Designing an antibody Fv against a HicB-like antitoxin

How can an antibody grip a surface where oily side chains sit beside acids and amides? Covering the former sheds water favorably, while burying the latter usually costs energy unless they find polar partners. Such is this site on a HicB-like antitoxin domain-containing protein from Bacteroidota. All structures and binding effects here come from computation, not experiment.

Target sequence, possibly one domain of the protein: MTITAIIEQGEDGWLVGQLKEFPAVIDQGKTVEELKQNLLAGLQFYLEVQADLTTQEYAGRTYTQESLVA

Starting design: VH: EVQLVESGGGLVQPGGSLRLSCAASGFGTSNSYQHWVRQAPGKGLEWVAYIEVSGGETSYADSVKGRFTISADTSKNTAYLQMNSLRAEDTAVYYCARVVYLYLGDELIIIAYWGQGTLVTVSS VL: DIQMTQSPSSLSASVGDRVTITCRASQSVDDGVAWYQQKPGKAPKLLIYSADNLKSGVPSRFSGSRSGTDFTLTISSLQPEDFATYYCQQVEEDSPGTFGQGTKVEIK

A model of the two together, with the target as the first chain:
């Protein structure tokens, strides 16, 4: 699966981007390369928080976890 | 995944200098603030300084103003704490911490990530 | 500057006890409070962020709550590994992260 950045020109030479597949992930950068790096770090942080919230829903319940590698 | 590693601690005489480093990996340069926090032996946690990673804005605790300087090299994702005119009361474990935030809808989510610390001892 | 007043400064408890630690912020901080556990010689370990979000890998006996500017960390049934010092921290994106003075939880 490809993750896509939608990029616009912002103010004062900044680029602003949003992940198409993860619209809550929005960031900025001075170059496309910097913006992509920021978006990927933002995605990782977003997924970590979402994993915390999902796991907390199972507090007090019996469950197991298995890793999937795609 | 994300990682913070402090280095540069050691034994130094009063009036001396040390430079601490905080190597970060897995972090972006936006929406984050690099902090230094210290803990004297047997004492609580004390905030020392921060730098806004992308913008370079800095702030210092009154106890270190004029003696300590925080900086960042975003190309290396590394922050530094230059400590000058060291005093015995600066003896502590120094932690770097990265504060990262995002908005999830209207909710602001903030997490601080911590390194394992580096010991600074200021003694004659 | 926001002040975080943590209480008690220490407490003694037995395994199985319910433990409650509180922090009061000197002004509104919304949900911007984190809770940490620290054992001697170790870095603080994040337990709770944004007042009530349990960090993955932290046992479900830990919980956080907020009432106005009062924040509470609760351990529902204290375990031997929970004897440690606990800190609250006010956490905002562009300000000093102010800490409470800590609560040492000791075995009775």
């Amino acid at each position: 699966m490809t993750i896509t950045a939608i990029i616009e020109q912002g103010e004062d030479g900044w680029l602003v981007g949003q992940l198409k597949e993860f619209p809550a992930v929005i960031d900025q950068g001075k170059t496309v390369e910097e913006l992509k790096q920021n978006l990927l770090a933002g995605l990782q942080f977003y997924l970590e928080v979402q994993a915390d919230l999902t796991t907390q829903e199972y507090a007090g319940r019996t469950y197991t976890q298995e890793s999937l590698v795609a | 995944e994300v990682q913070l590693v402090e280095s540069g601690g050691g034994l130094v005489q009063p009036g001396g200098s040390l430079r601490l480093s905080c190597a970060a990996s897995g972090f972006g340069t936006s929406n984050s603030y690099q902090h230094w926090v210290r803990q004297a032996p047997g004492k609580g946690l004390e905030w020392v300084a921060y730098i806004e990673v992308s913008g370079g804005e800095t702030s210092y605790a009154d106890s270190v103003k004029g003696r300590f300087t925080i900086s960042a090299d975003t190309s290396k994702n590394t922050a530094y704490l230059q400590m000058n005119s060291l005093r015995a009361e600066d003896t502590a474990v120094y932690y770097c911490a990265r504060v990262v935030y995002l908005y999830l809808g209207d909710e602001l989510i903030i997490i601080a990530y911590w390194g394992q610390g580096t010991l600074v001892t200021v003694s004659s | 500057d926001i002040q975080m007043t943590q209480s008690p400064s220490s407490l003694s408890a037995s395994v199985g006890d319910r433990v409650t630690i509180t922090c009061r912020a000197s002004q509104s901080v919304d949900d911007g409070v984190a809770w940490y556990q620290q054992k001697p010689g170790k870095a603080p370990k994040l337990l709770i962020y944004s007042a009530d979000n349990l960090k993955s890998g932290v046992p479900s006996r830990f919980s956080g709550s907020r009432s106005g500017t009062d924040f509470t960390l609760t351990i529902s049934s204290l375990q031997p590994e929970d004897f440690a010092t606990y800190y609250c921290q006010q956490v905002e994106e562009d300000s000093p992260g102010t800490f409470g003075q800590g609560t040492k939880v000791e075995i009775k």

H: and L: mark the binder's heavy and light chains, and target residues have no prefix. Numbering runs sequentially along each chain, not by an antibody scheme.

Initially, CDR-H3 covers the target's helical F45, Y46 and V49. CDR-H1 hydrogen-bonds to D27 and N38, and the light chain meets E48, D52 and Q56. Each round is compared with the best design so far.

Q: What do H:G26S, H:L102Y and H:Y113V do to the starting design?

A: Predicted affinity decreases. Originally, H:L102 rests against F45 and Y46, and H:Y113 touches F45 and hydrogen-bonds to E48. Valine cannot make that bond, and tyrosine may crowd position 102, but the variant's placement is too uncertain to tell. The edits are dropped.

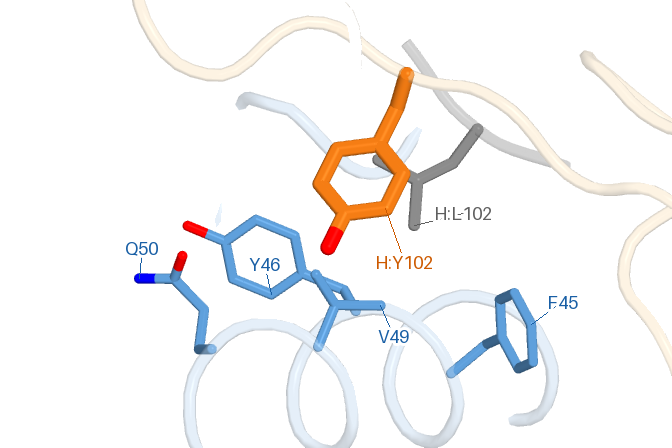
H:L102Y beside F45, Y46, V49 and Q50, with the old side chain gray, the new one orange and target residues blue. Dashes in these pictures mark polar contacts in a single prediction; only those that persist from model to model count as bonds in the text.

Q: How do H:S30E and H:Y113W fare?

A: The pair scores below the starting design. Glutamate reaches I26 and bonds to D27 through the backbone, but brings a negative charge near that acid. Tryptophan keeps F45 and loses E48. Charge repulsion and the missing bond could both contribute.

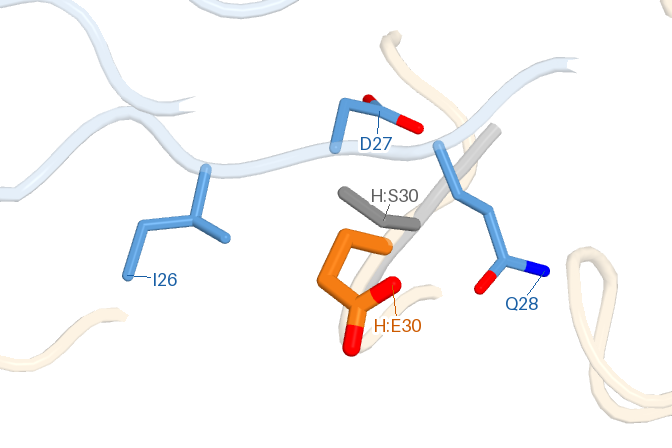
H:S30E near I26, D27 and Q28, with the old binder overlaid on the new pose.

Q: What follows from H:G26D, H:Y101F and L:Y49K?

A: The modelled interface deteriorates sharply. H:G26 and H:Y101 only graze the target, whereas the framework residue L:Y49 lies against D52 and hydrogen-bonds to it. Lysine might seem suited to that acid, but no reliable binding geometry emerges, so the cause stays open.

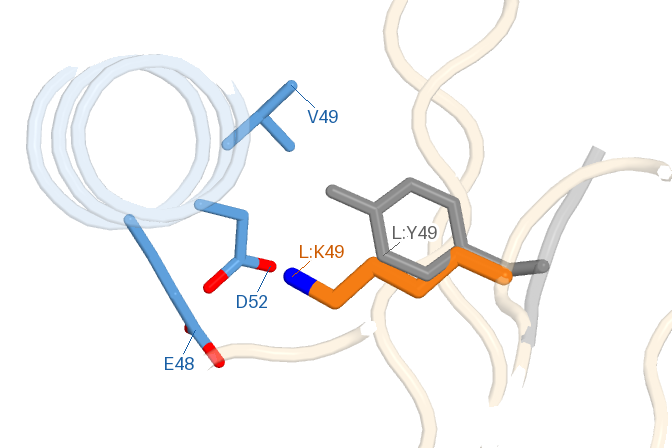
L:Y49K near E48, V49 and D52, overlaid on the earlier design's pose.

Q: What about H:S30I, H:E107R and L:N53I?

A: Predicted affinity increases greatly, and all three are carried forward. In CDR-L2, L:I53 nestles against D52 and L53, where asparagine made only glancing contacts. H:I30 leans on D27 and bonds to it through the backbone, while H:T29 switches its hydrogen bonds from N38 to D27. H:R107 merely brushes L53, though its charge may suit this acidic target. Added nonpolar contact plausibly helps, but no edit can be credited alone.

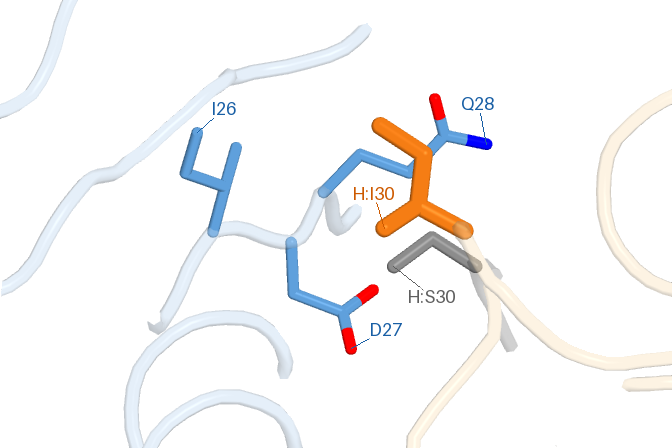
H:S30I near I26, D27 and Q28, with the old binder overlaid on the new pose.

Q: Where do H:R107Y, H:I109T and L:I53L lead?

A: The variant comes out behind in the prediction. Tyrosine brushes L53 as arginine did, and threonine still meets V49, though with less nonpolar surface. Leucine keeps L53 but trades D52 for Q56, suggesting that shape matters at L:53.

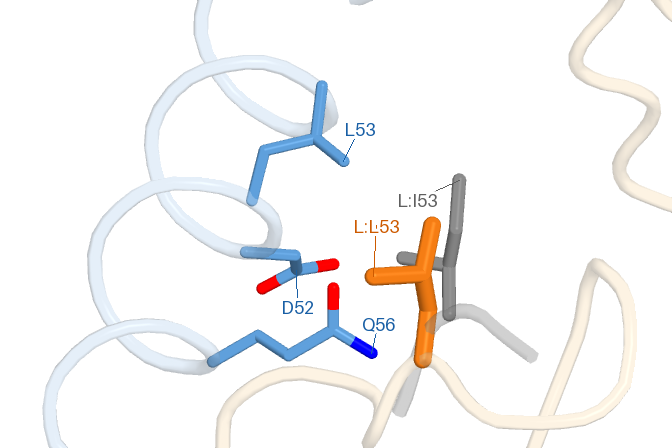
L:I53L beside D52, L53 and Q56.

Q: What happens with H:Y101L and L:I53K?

A: Predicted affinity falls. In CDR-H3, position 101 remains marginal to F45. Lysine touches L53 but gives up isoleucine's contact with D52 and forms no salt bridge there, although L:K55 gains one. A flexible, charged chain may fill this spot less well.

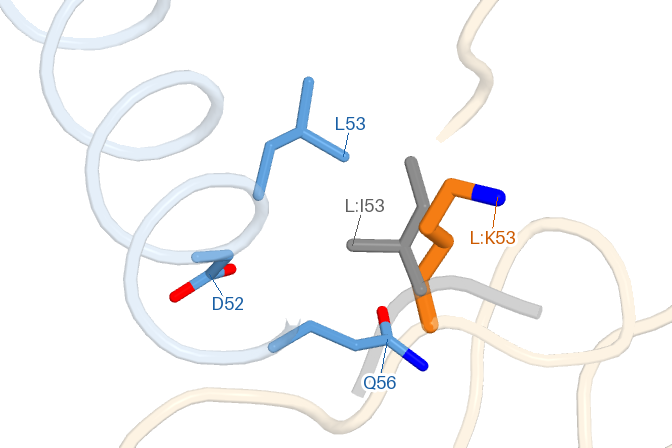
L:I53K beside D52, L53 and Q56.

Q: How does the design respond to H:I109L and L:S56K?

A: The prediction is essentially unchanged, and neither edit is kept. Leucine covers V49 as isoleucine did. L:56 bonds to D52 through its backbone, which lysine supplies just as serine does.

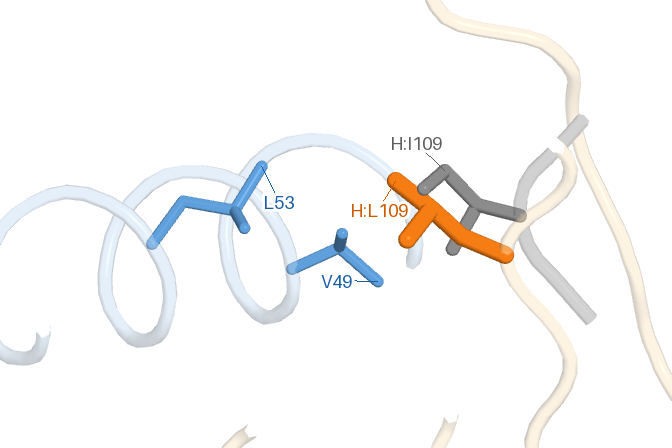
H:I109L beside V49 and L53.

Q: What comes of H:G26D, H:F27S and L:L54E?

A: They score below the best design so far. Aspartate settles against A41 and serine bonds to N38, both previously faint contacts, while glutamate stays peripheral. However, H:T29 loses its bonds to D27, and L:I53 leaves D52. Those losses, or two extra acids facing an acidic target, may outweigh the gains.

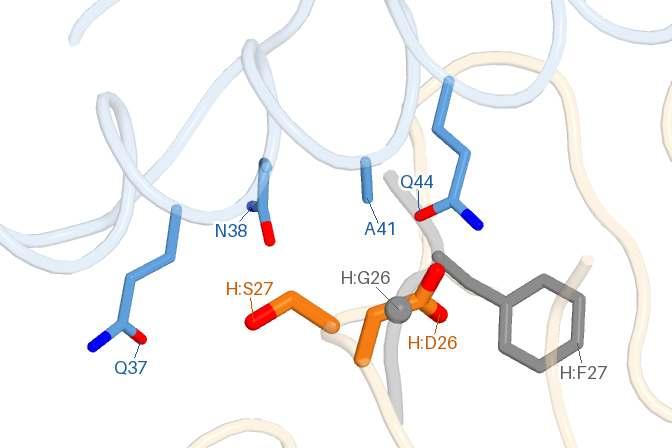
H:F27S and H:G26D near Q37, N38, A41 and Q44, with the old binder overlaid on the new pose.

Q: What is the effect of H:I111L, L:Y49N and L:I53T?

A: Predicted affinity decreases steeply. Asparagine loses tyrosine's hold on D52, and threonine leaves D52 and L53. H:L111 shifts from F45 to V49, and H:L102 also slips off F45. Both the acidic and aromatic patches lose partners, which probably explains the size of the drop.

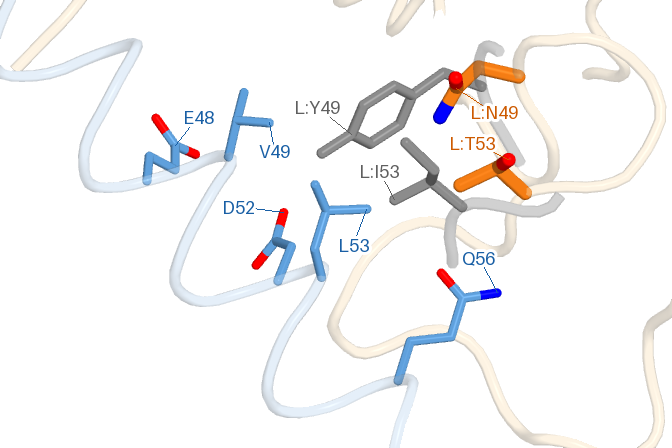
L:I53T and L:Y49N near E48, V49, D52, L53 and Q56.

Q: How do H:T29I, L:I53L and L:L54F compare?

A: The modelled interface deteriorates. H:I29 reaches W14 and Q28 but lacks the hydroxyl that bonded to D27, and L:L53 again misses D52. Phenylalanine turns a weak contact into close ones with Q56 and A59, apparently without compensating.

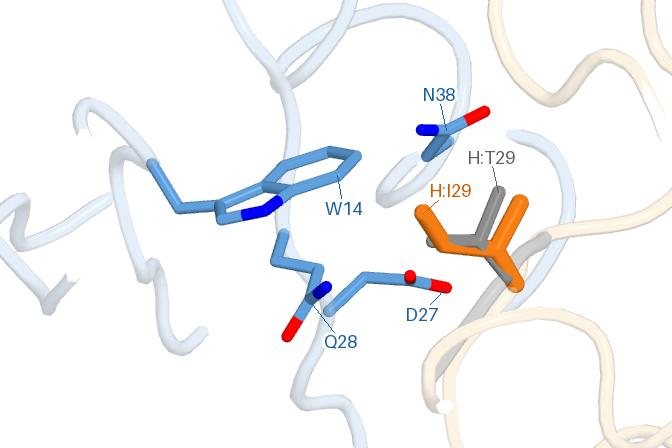
H:T29I among W14, D27, Q28 and N38.

Q: What do H:F27Y and H:Y113S bring?

A: This pair comes out behind in the prediction. Tyrosine skims N38 and A41 just as phenylalanine did. Serine keeps a hydroxyl at H:113 but appears too short to reach E48, and makes no lasting contact.

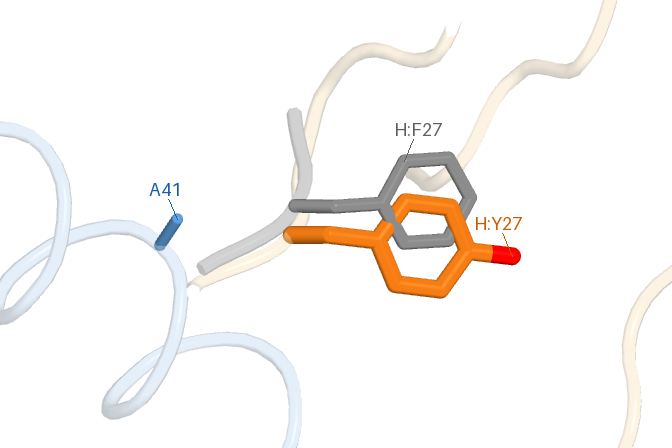
H:F27Y beside A41.

Q: What results from H:G28F and H:N31R?

A: Predicted affinity declines. Phenylalanine, like glycine, only skirts N38 and A41, and H:31 stays clear of the target. H:T29 loses both bonds to D27, perhaps because replacing the neighboring glycine reshapes the loop.

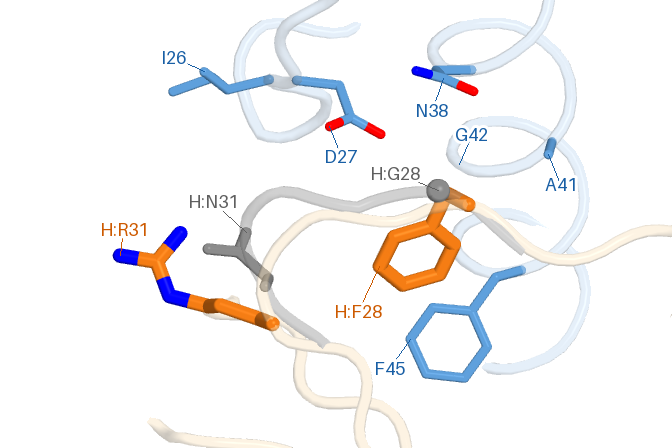
H:G28F and H:N31R near I26, D27, N38, A41, G42 and F45.

Q: How do H:G26S, H:G28I and H:Y113W perform?

A: Together they score below the best design so far. Serine stays at the edge of A41, isoleucine newly meets G42 and F45, and tryptophan exchanges the E48 bond for contact with F45. That exchange, or the loss of two flexible glycines, may be costly.

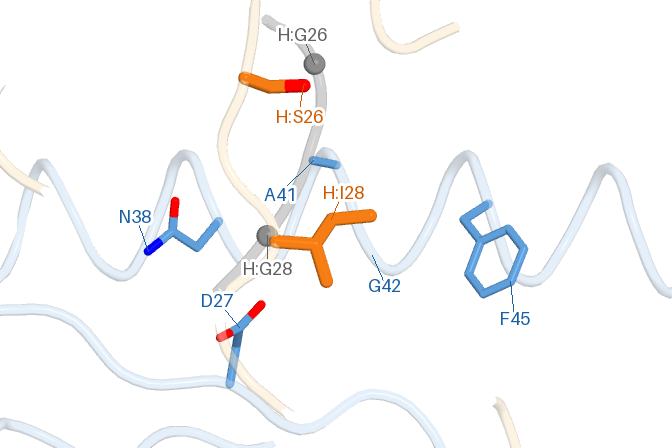
H:G28I and H:G26S near D27, N38, A41, G42 and F45.

Q: What changes with H:L104F and L:Y49M?

A: The modelled interface deteriorates greatly. Phenylalanine extends from Y46 to V49, Q50 and L53, but H:L102 loses Y46 and H:I111 loses F45, as though the ring displaces its loop. Methionine touches D52 without tyrosine's hydrogen bond, and L:I53 loses D52 too.

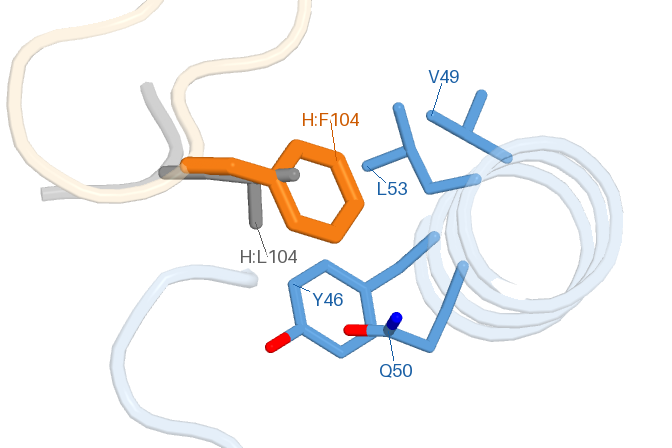
H:L104F against Y46, V49, Q50 and L53.

Q: What do H:L102I and H:I111V do?

A: Predicted affinity increases, and both are kept. Isoleucine retains F45 and Y46 and adds A24, while the smaller valine still meets F45. L:D52 also gains a hydrogen bond to Q56. Compact side chains branched near the backbone may seat CDR-H3 better, though the two edits are not tested separately.

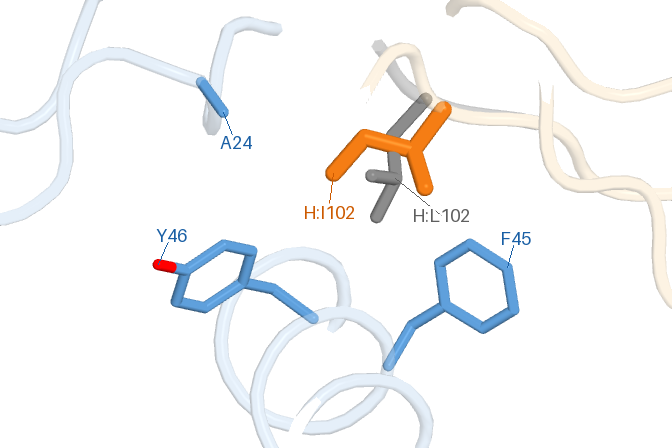
H:L102I against A24, F45 and Y46.

The best design overall carries H:S30I, H:L102I, H:E107R, H:I111V and L:N53I. It comes out far ahead of the start in the prediction, with moderate confidence in its modelled interface.

Final design: VH: EVQLVESGGGLVQPGGSLRLSCAASGFGTINSYQHWVRQAPGKGLEWVAYIEVSGGETSYADSVKGRFTISADTSKNTAYLQMNSLRAEDTAVYYCARVVYIYLGDRLIIVAYWGQGTLVTVSS VL: DIQMTQSPSSLSASVGDRVTITCRASQSVDDGVAWYQQKPGKAPKLLIYSADILKSGVPSRFSGSRSGTDFTLTISSLQPEDFATYYCQQVEEDSPGTFGQGTKVEIK

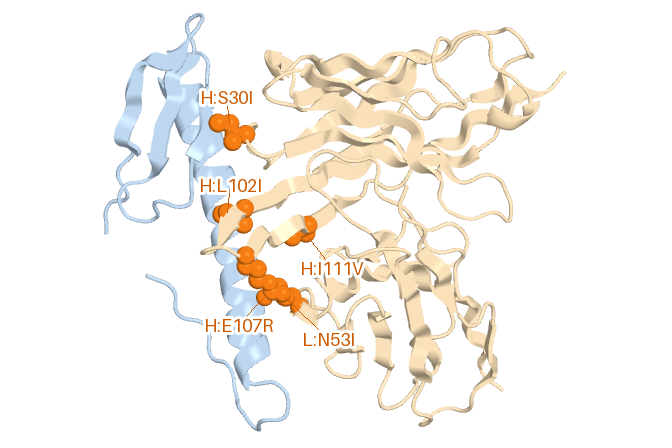
The final complex, with the target pale blue, the binder pale orange and side chains that differ from the start as orange spheres.

What does this target want? The predictions favor aliphatic side chains over F45, Y46 and V49: valine at H:100 and H:111, isoleucine at H:102, leucine at H:104, and isoleucine or leucine at H:109. At D27 they favor threonine's hydroxyl at H:29, with isoleucine beside it at H:30. Along the helix, they favor L:Y49 bonding to D52, L:I53 covering D52 and L53, L:K55 pairing with E48, and L:D52 bonding to Q56. Tyrosine also remains preferred at H:113, although in the final model it touches F45 rather than bonding to E48.

The predictions discourage adding acids near this acidic surface, putting aromatic rings at H:102 or H:104, and replacing H:G26, H:G28, L:I53 or especially L:Y49. These edits all come in combinations, so each caution is an inference.